# Shaping a minibinder against peptide chain release factor 1

The starting design is a helical minibinder of 94 residues that lays its third and fourth helices against a mostly helical surface of peptide chain release factor 1 from Flavobacteriales. All structures and outcomes here are computed rather than measured, with each effect judged by comparing predicted interfaces.

Target sequence, possibly a single domain: MSEALDPRIAKLKERIDAWKSKVEGFEKEYSSNEADAVYGRFDRVENMKKNVARLEEYFNEIQGKAGAEYIQISNQMEAYFISLDISEHKLPLNVLQQDPKGA

Starting binder: SDRELVKALRELRDIIKEFLRAYGKEDAGAFIRRLRRLADKLKKLKGDFDDIGKRLVKYVANVLKQKDDPKFVDTLVQLLEIVEDFLDALEARQ

The predicted pose of the binder on its target:
């Protein structure tokens, strides 16, 4: 099973591991106090951590899947990758967080 | 440019909202054709966020092809939230 790793599966693992490492870096960078709280960066990093955890769950689920099941799970994973990409670009911006769009 | 991407994303938002409002009553084929026209508009755009926009439109089209999924409506609601967050990020850069 692991010896014949599908290149698509290997690539998904690489993407998830890269995001996990990056989000851990964001957590350290955006753990400071008042400005990060005003711009909602701490809450956004926590949501990114949840998205990475969700991707890890889907990665376990996609093992051994083929055809339509593979496509369905991989499409859902792509939604979380897109959400993470957007969140990363938003993190350094000074958007006032009185009411974040997702809340 | 960001201006054209924002216009395309607002159209995508409206397409998803319209489909959700009329869910069960509307021909999905017409909806997919609107998405394809939107994807064509995005093909002409260049920039950091433009590739994310292209991926999002493609993902929406894929979701619409799977409307028998019992989580279909929840998935569309999630996509709408992603589009709104993307718009917020783009507008905040200005």
């Amino acid at each position: 099973m692991s010896e014949a790793l599908d290149p698509r599966i290997a690539k998904l693992k690489e993407r998830i591991d890269a995001w996990k490492s990056k989000v851990e870096g964001f957590e350290k960078e955006y753990s400071s106090n008042e400005a990060d709280a005003v711009y909602g960066r701490f809450d956004r990093v926590e949501n990114m951590k949840k998205n990475v955890a969700r991707l890890e769950e889907y990665f376990n689920e996609i093992q051994g899947k083929a055809g339509a099941e593979y496509i369905q799970i991989s499409n859902q994973m792509e939604a979380y990758f897109i959400s993470l990409d957007i969140s990363e670009h938003k993190l350094p911006l000074n958007v006032l967080q009185q009411d974040p769009k997702g809340a | 440019s960001d201006r054209e991407l924002v216009k395309a994303l607002r159209e995508l938002r409206d397409i998803i909202k319209e489909f959700l409002r009329a869910y069960g009553k509307e021909d999905a084929g017409a909806f997919i054709r609107r998405l394809r026209r939107l994807a064509d508009k995005l093909k002409k755009l260049k920039g950091d966020f433009d590739d994310i926009g292209k991926r999002l439109v493609k993902y929406v089209a894929n979701v619409l092809k799977q409307k028998d999924d019992p989580k279909f409506v929840d998935t569309l609601v999630q996509l709408l939230e992603i589009v709104e967050d993307f718009l917020d990020a783009l507008e905040a850069r200005q």

On binder helix 3, Phe49 rests on target His89, Ile52 on target Asp85 and Ile86, Leu56 on target Ile82, and Tyr59 on target Asn75 and Ala79. Binder Arg55 forms salt bridges with target Glu78 and Asp85. On helix 4, binder Phe86 meets target Ile86, while binder Asp85 and Asp88 pair with target Lys90.

Each step changes the working design, meaning the best binder sequence so far.

## Step 1: F49Y/A89G/A92K

Binder Phe49, Ala89 and Ala92 touch target His89, Lys90 and Val95, respectively. The modelled interface deteriorates sharply, and no reliable pose emerges. Glycine may weaken helix 4, though its effect cannot be separated from the others.

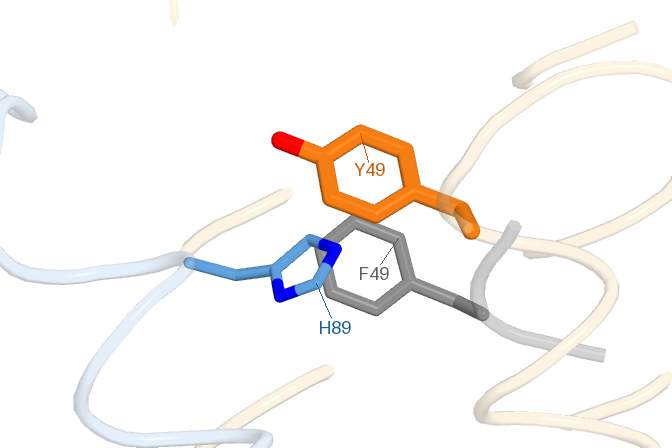
F49Y beside target His89, with the old side chain gray, the new one orange and target residues blue. Only one of the repeated predictions is pictured each time, with dashes for its possible hydrogen bonds; only those that persist from model to model count as bonds in the text.

## Step 2: L56A/A92H

Binder Leu56 lies against target Ile82, and binder Ala92 against target Val95. Here the modelled interface deteriorates, leaving the binder's placement uncertain. Alanine may be too short to cover the target isoleucine, and histidine may suit the nonpolar valine poorly.

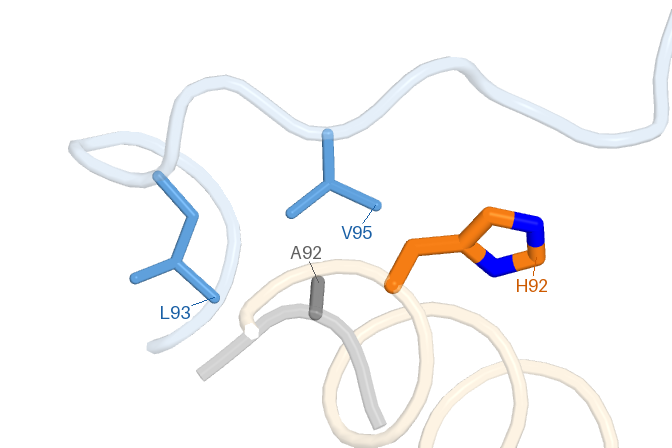
A92H with target Leu93 and Val95.

## Step 3: R55A/L56Y/E84S/R93E

Binder Arg55 pairs with target Glu78 and Asp85 and, like binder Leu56, touches target Ile82. Binder Glu84 and Arg93 graze target Lys101 and Leu93. The result is a large deterioration, with no dependable pose. Alanine cannot form salt bridges, which is one plausible cause.

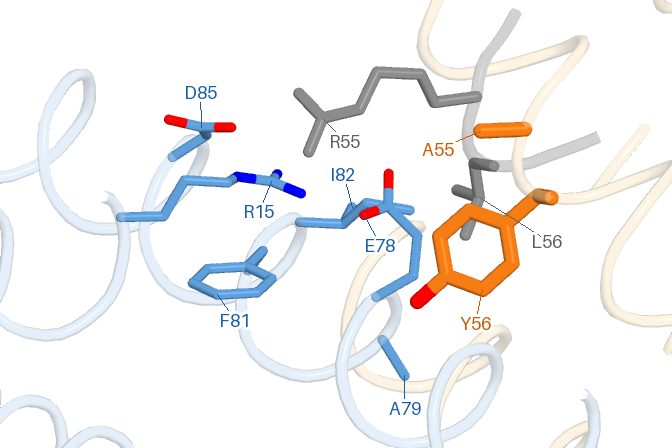
R55A/L56Y overlaid on the earlier pose, with target Arg15, Glu78, Ile82 and Asp85.

## Step 4: F49T/L56V/D88E

Binder Phe49 and Leu56 cover target His89 and Ile82, and binder Asp88 pairs with target Lys90. The modelled interface deteriorates greatly, and its contacts cannot be trusted. Threonine and valine are smaller and branch near the backbone, so they may cost both reach and helix stability.

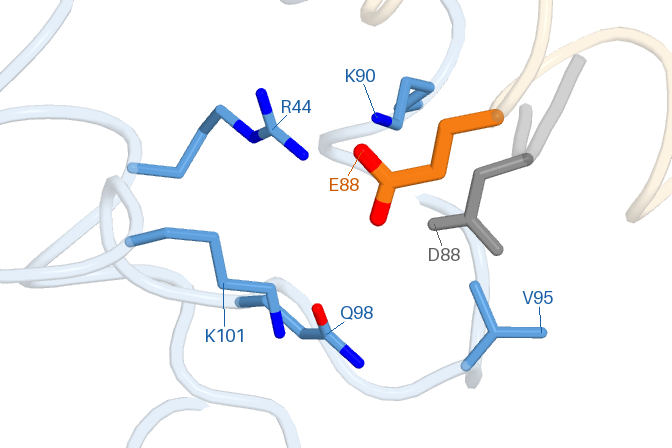
D88E among target Arg44, Lys90 and Val95.

## Step 5: F49Y/N62L/R93V

Binder Phe49 sits on target His89, while binder Asn62 and Arg93 only brush target Asn75 and Leu93. The modelled interface deteriorates, without a settled pose. F49Y also appears in step 1, hinting that its hydroxyl is unwelcome, but neither step isolates it.

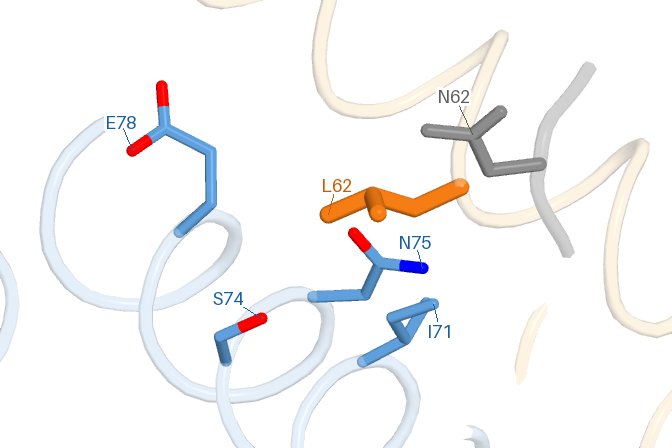
N62L overlaid on the earlier pose, near target Ile71, Ser74, Asn75 and Glu78.

## Step 6: F49W/D74E/E84D

Binder Phe49 contacts target His89, binder Asp74 has no steady partner, and binder Glu84 skims target Lys101. The modelled interface improves greatly, and this becomes the working design.

Binder Trp49 stays on target His89, while neither new acid makes a steady contact. Elsewhere, binder Tyr59, Gln66 and Asp69 gain packing against target Glu78, Ile71 and Gln72, respectively. The broader tryptophan ring may seat the binder better, although the credit belongs to the set.

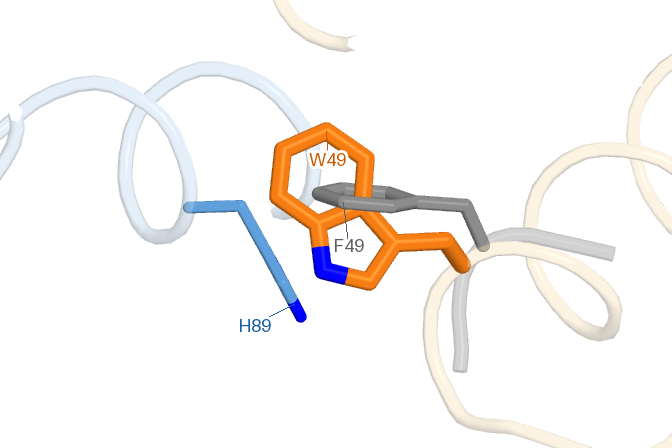
F49W against target His89.

## Step 7: R55Y/Y59T/E81Y/I82L

Binder Arg55 holds its salt bridges, and binder Tyr59 spans target Asn75, Glu78, Ala79 and Ile82. Binder Glu81 and Ile82 touch target Lys101 and Ala79. A steep deterioration follows, with no credible pose. As in step 3, losing the positive charge opposite the target's acids probably contributes.

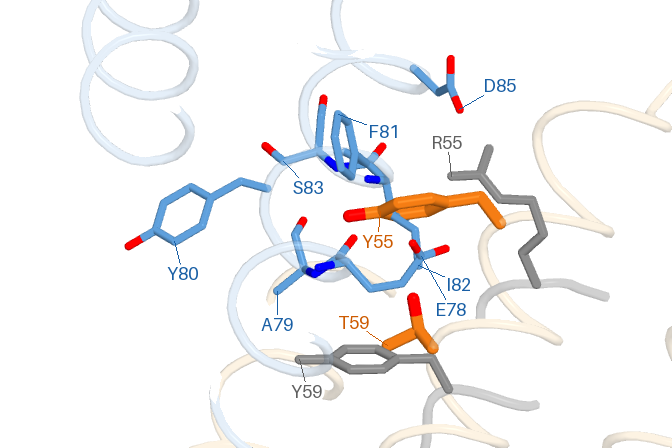
R55Y/Y59T overlaid on the earlier pose, facing target Glu78, Ala79, Ile82 and Asp85.

## Step 8: L56V/E81D/D88P

Binder Leu56 and Glu81 lean on target Ile82 and Lys101, and binder Asp88 now only just reaches target Lys90. The modelled interface deteriorates severely, and the pose is unresolved. Proline may disrupt helix 4, while the other changes shorten contacting side chains.

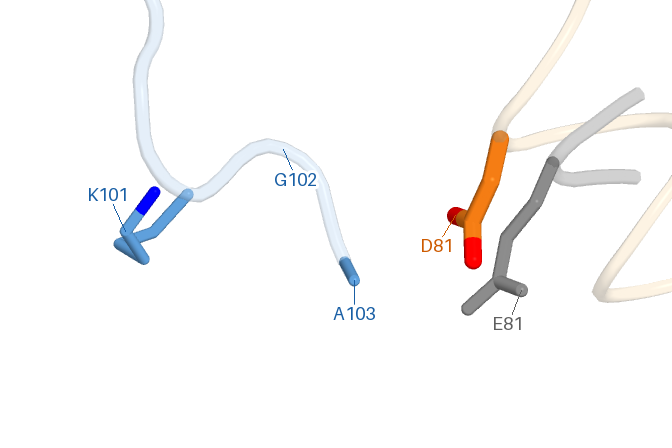
E81D near target Lys101, Gly102 and Ala103.

## Step 9: L38V/Y59N/Q78V/I82A

Binder Leu38 has no steady target contact, and binder Tyr59 hydrogen-bonds to the backbone of target Asn75. Binder Gln78 grazes target Gln76, Ala79 and Tyr80, while binder Ile82 meets target Ala79. A large improvement makes this the working design.

Binder Asn59 keeps the backbone bond and touches target Glu78 and Ile82. Binder Val78 settles against target Ala79 and Tyr80, and binder Ala82 against target Ser83. Binder Leu56 now also reaches target Ile86, and binder Gln66 bonds to target Asn75, though some other contacts lapse. Together, the smaller side chains may let the helices approach more closely.

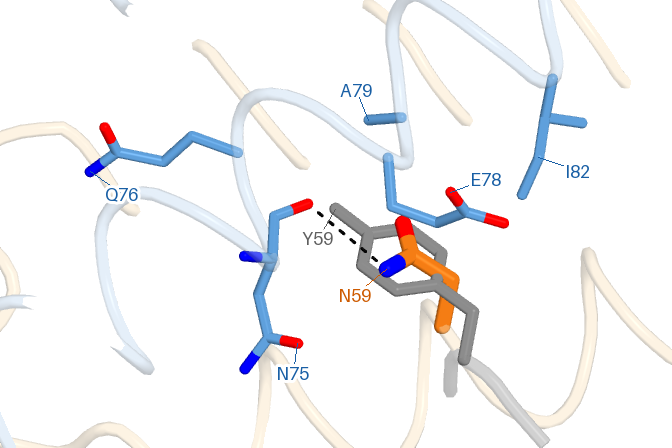
Y59N with target Asn75, Glu78, Ala79 and Ile82.

## Step 10: F86N/A89E

Binder Phe86 covers target Ile86, and binder Ala89 touches target Lys90. The modelled interface holds about level, so the working design stays.

In a shifted pose, binder Asn86 bonds to the backbone of target Ile86, and binder Glu89 pairs with target Arg41 and Arg44. Binder Leu56, however, leaves target Ile82 and Ile86. The polar gains seem to be offset by lost nonpolar packing.

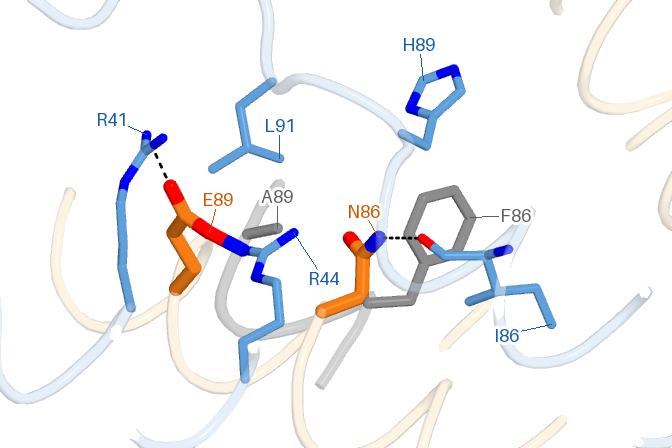
F86N/A89E near target Arg41, Arg44 and Ile86, with the old binder overlaid on the new pose.

## Step 11: L56F/L79P/R93I

Binder Leu56 spans target Ile82 and Ile86, while binder Leu79 and Arg93 touch target Ala79 and Leu93. The outcome is essentially unchanged, and the changes are not kept.

Binder Phe56 retains only target Ile82, binder Pro79 adds that same residue, and binder Ile93 adds target Val95. Binder Gln66 loses its bond to target Asn75, so gains and losses may cancel.

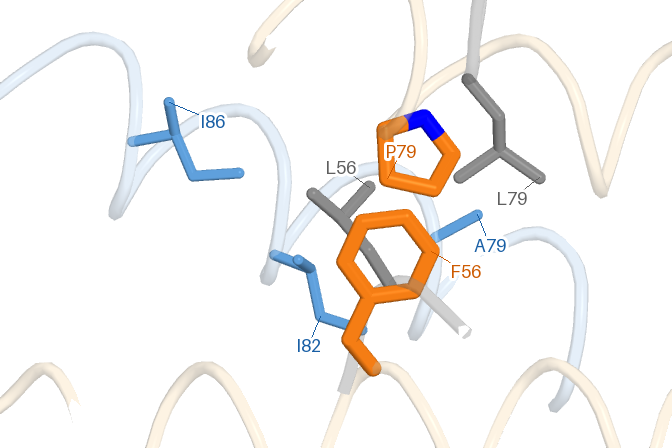
L56F/L79P against target Ala79, Ile82 and Ile86.

## Step 12: I52R/R55W/D69Q/A92V

Binder Ile52 lies on target Ile86 and His89, and binder Arg55 bridges target Glu78 and Asp85. Binder Asp69 contacts target Gln72 and Gln76, and binder Ala92 meets target Val95. The modelled interface deteriorates sharply, leaving no reliable placement. A charge facing nonpolar surface and a ring facing acids are both plausible mismatches.

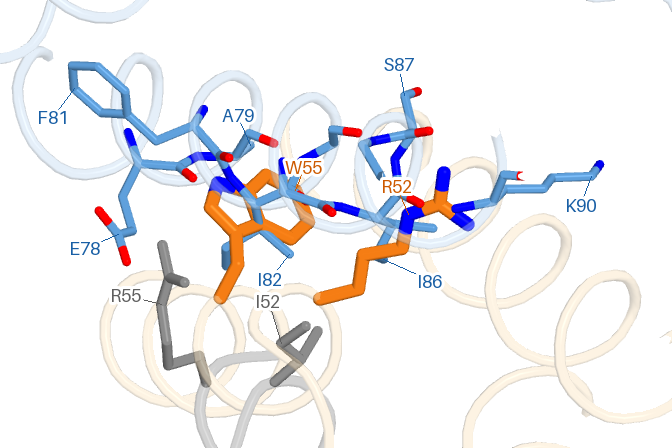
I52R/R55W overlaid on the earlier pose, with target Glu78, Ile82, Asp85 and Ile86.

## Step 13: W49F/E74Q/T75A

Binder Trp49 rests on target His89. Binder Glu74 by now forms a salt bridge with target Arg54 and a hydrogen bond to target Tyr80, while binder Thr75 brushes target Gln76 and Ala79. The deterioration is large.

Binder Phe49 still meets target His89 and binder Ala75 meets target Tyr80, but binder Gln74 merely grazes that tyrosine. The lost salt bridge and the smaller ring are both likely contributors.

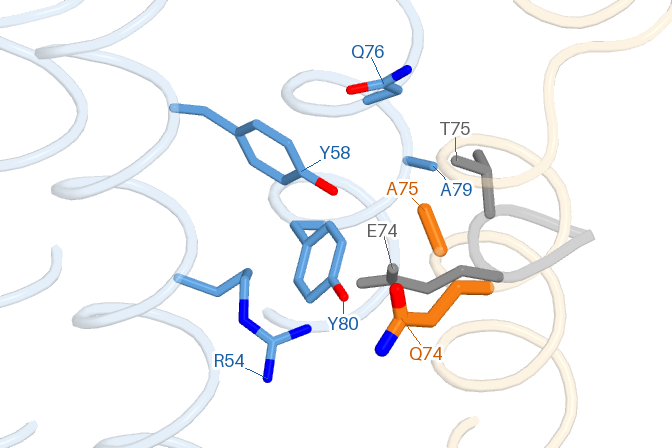
E74Q/T75A among target Arg54, Gln76, Ala79 and Tyr80.

## Step 14: N59G/Q66H/R93A

Binder Asn59 and Gln66 both hydrogen-bond to target Asn75, and binder Arg93 leans on target Leu93. The modelled interface deteriorates. The pose shifts and none of the new residues holds a steady contact, suggesting that the polar bonds help position the binder.

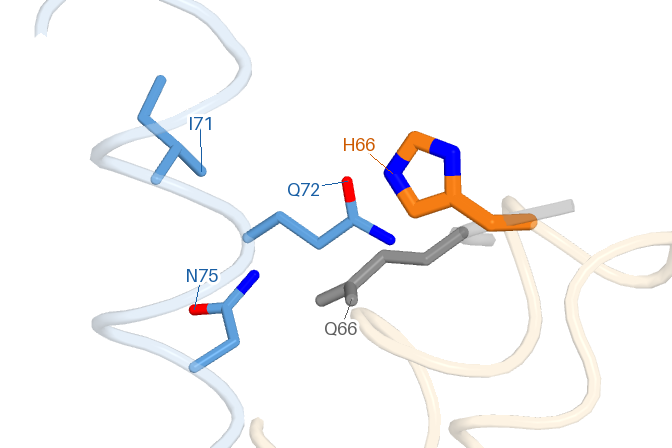
Q66H near target Ile71, Gln72 and Asn75.

## Step 15: L56Q/N59H/A82V

Binder Leu56 covers target Ile82 and Ile86, binder Asn59 bonds to the target backbone, and binder Ala82 fits against target Ser83. The modelled interface deteriorates heavily, with no trustworthy pose. Glutamine may be too polar for the isoleucines, and the other replacements may crowd a close fit.

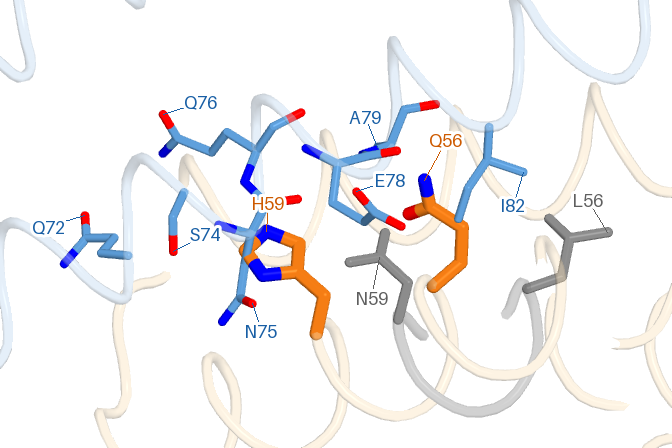
L56Q/N59H overlaid on the earlier pose, with target Asn75, Glu78, Ala79 and Ile82.

## Step 16: R55Q/L56K/E74R/A82T

Binder Arg55 and Glu74 pair with opposite charges on the target, while binder Leu56 and Ala82 meet the target's isoleucines and Ser83. A severe deterioration leaves the pose undetermined. Charge is a likely factor, since the old arrangement would put binder Arg74 opposite target Arg54 and binder Lys56 on a nonpolar patch.

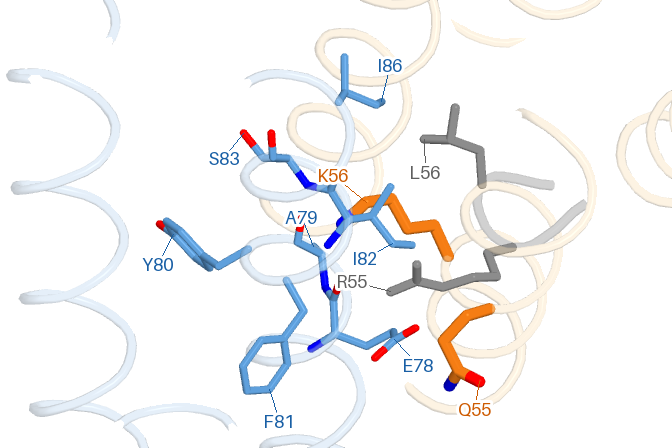
R55Q/L56K overlaid on the earlier pose, facing target Glu78, Ile82 and Ile86.

## Step 17: K67P/A89V

Binder Lys67 sits in a loop without steady target contact, and binder Ala89 touches target Lys90. The modelled interface improves, and both changes enter the working design.

Binder Val89 reaches target His89 as well as Lys90. Binder Thr75 gains a hydrogen bond to target Gln76 as binder Asp69 loses its own. Valine may fill spare room, while binder Pro67, also without a target partner, may stiffen the loop.

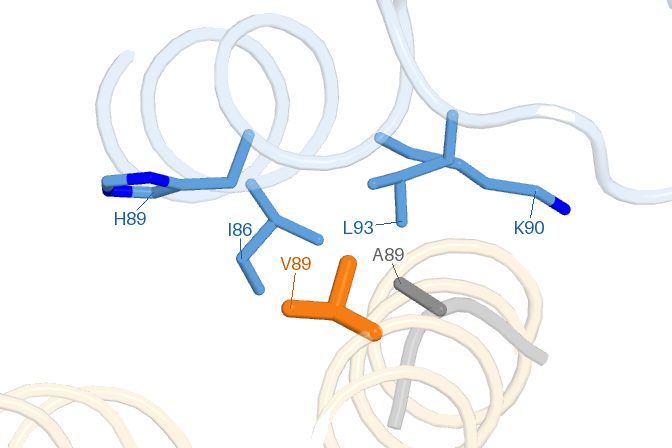
A89V with target Ile86, His89, Lys90 and Leu93.

## Step 18: A8V/D50T/K71E/D84E

Binder Ala8, Asp50 and Asp84 have no steady target contacts, and binder Lys71 lies near the like charge of target Arg54. The modelled interface is about the same, and the working design stands. Binder Glu71 forms a salt bridge with target Arg54, while binder Asp69 replaces Thr75 in bonding to target Gln76. The contacts do not explain why the better charge match brings no gain.

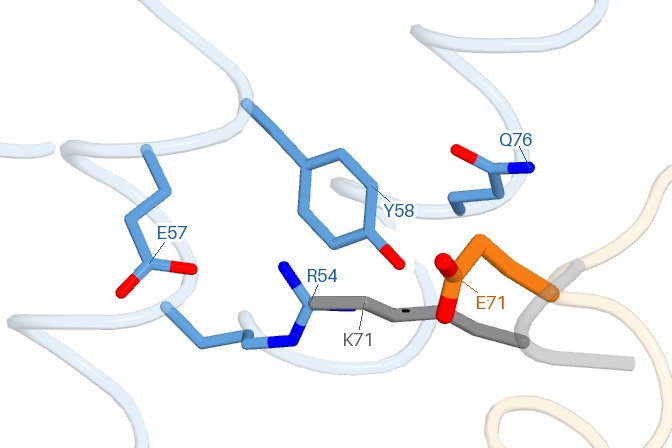
K71E among target Arg54, Glu57, Tyr58 and Gln76.

## The resulting design

The best design comes from step 17 and carries L38V/F49W/Y59N/K67P/D74E/Q78V/I82A/E84D/A89V. Its modelled interface is confidently predicted and greatly improved over the start.

Final binder: SDRELVKALRELRDIIKEFLRAYGKEDAGAFIRRLRRVADKLKKLKGDWDDIGKRLVKNVANVLKQPDDPKFVETLVVLLEAVDDFLDVLEARQ

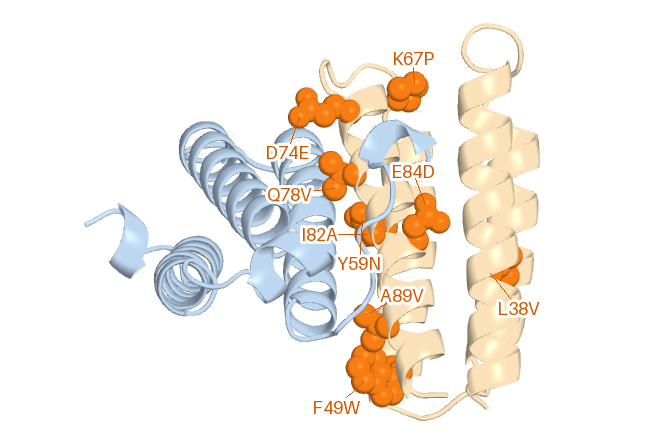
The whole final complex, with the target pale blue, the binder pale orange and side chains that differ from the start as orange spheres.

## What this target wants

Because changes always come in groups, preferences at single positions are inferences. The predictions favor nonpolar cover for target Ile82 and Ile86, supplied by binder Ile52, Leu56 and Phe86. Beside target His89, they favor tryptophan at binder position 49 and valine at 89. Compact side chains suit the middle of the site: binder Asn59 bonding to the target backbone, binder Val78 on target Tyr80, and alanine at binder position 82.

Around this core, the predictions favor matched charges: binder Arg55 with target Glu78 and Asp85, binder Glu74 with target Arg54, and binder Asp85 and Asp88 with target Lys90. Binder Gln66 adds hydrogen bonds to target Gln72 and Asn75.

The predictions disfavor sets that remove binder Arg55 or Glu74, or that put a short, polar or charged residue at binder position 56, where phenylalanine is the only tolerated replacement among those tried. Extra salt bridges do not necessarily improve the modelled interface, so the safer course is to preserve the core packing first.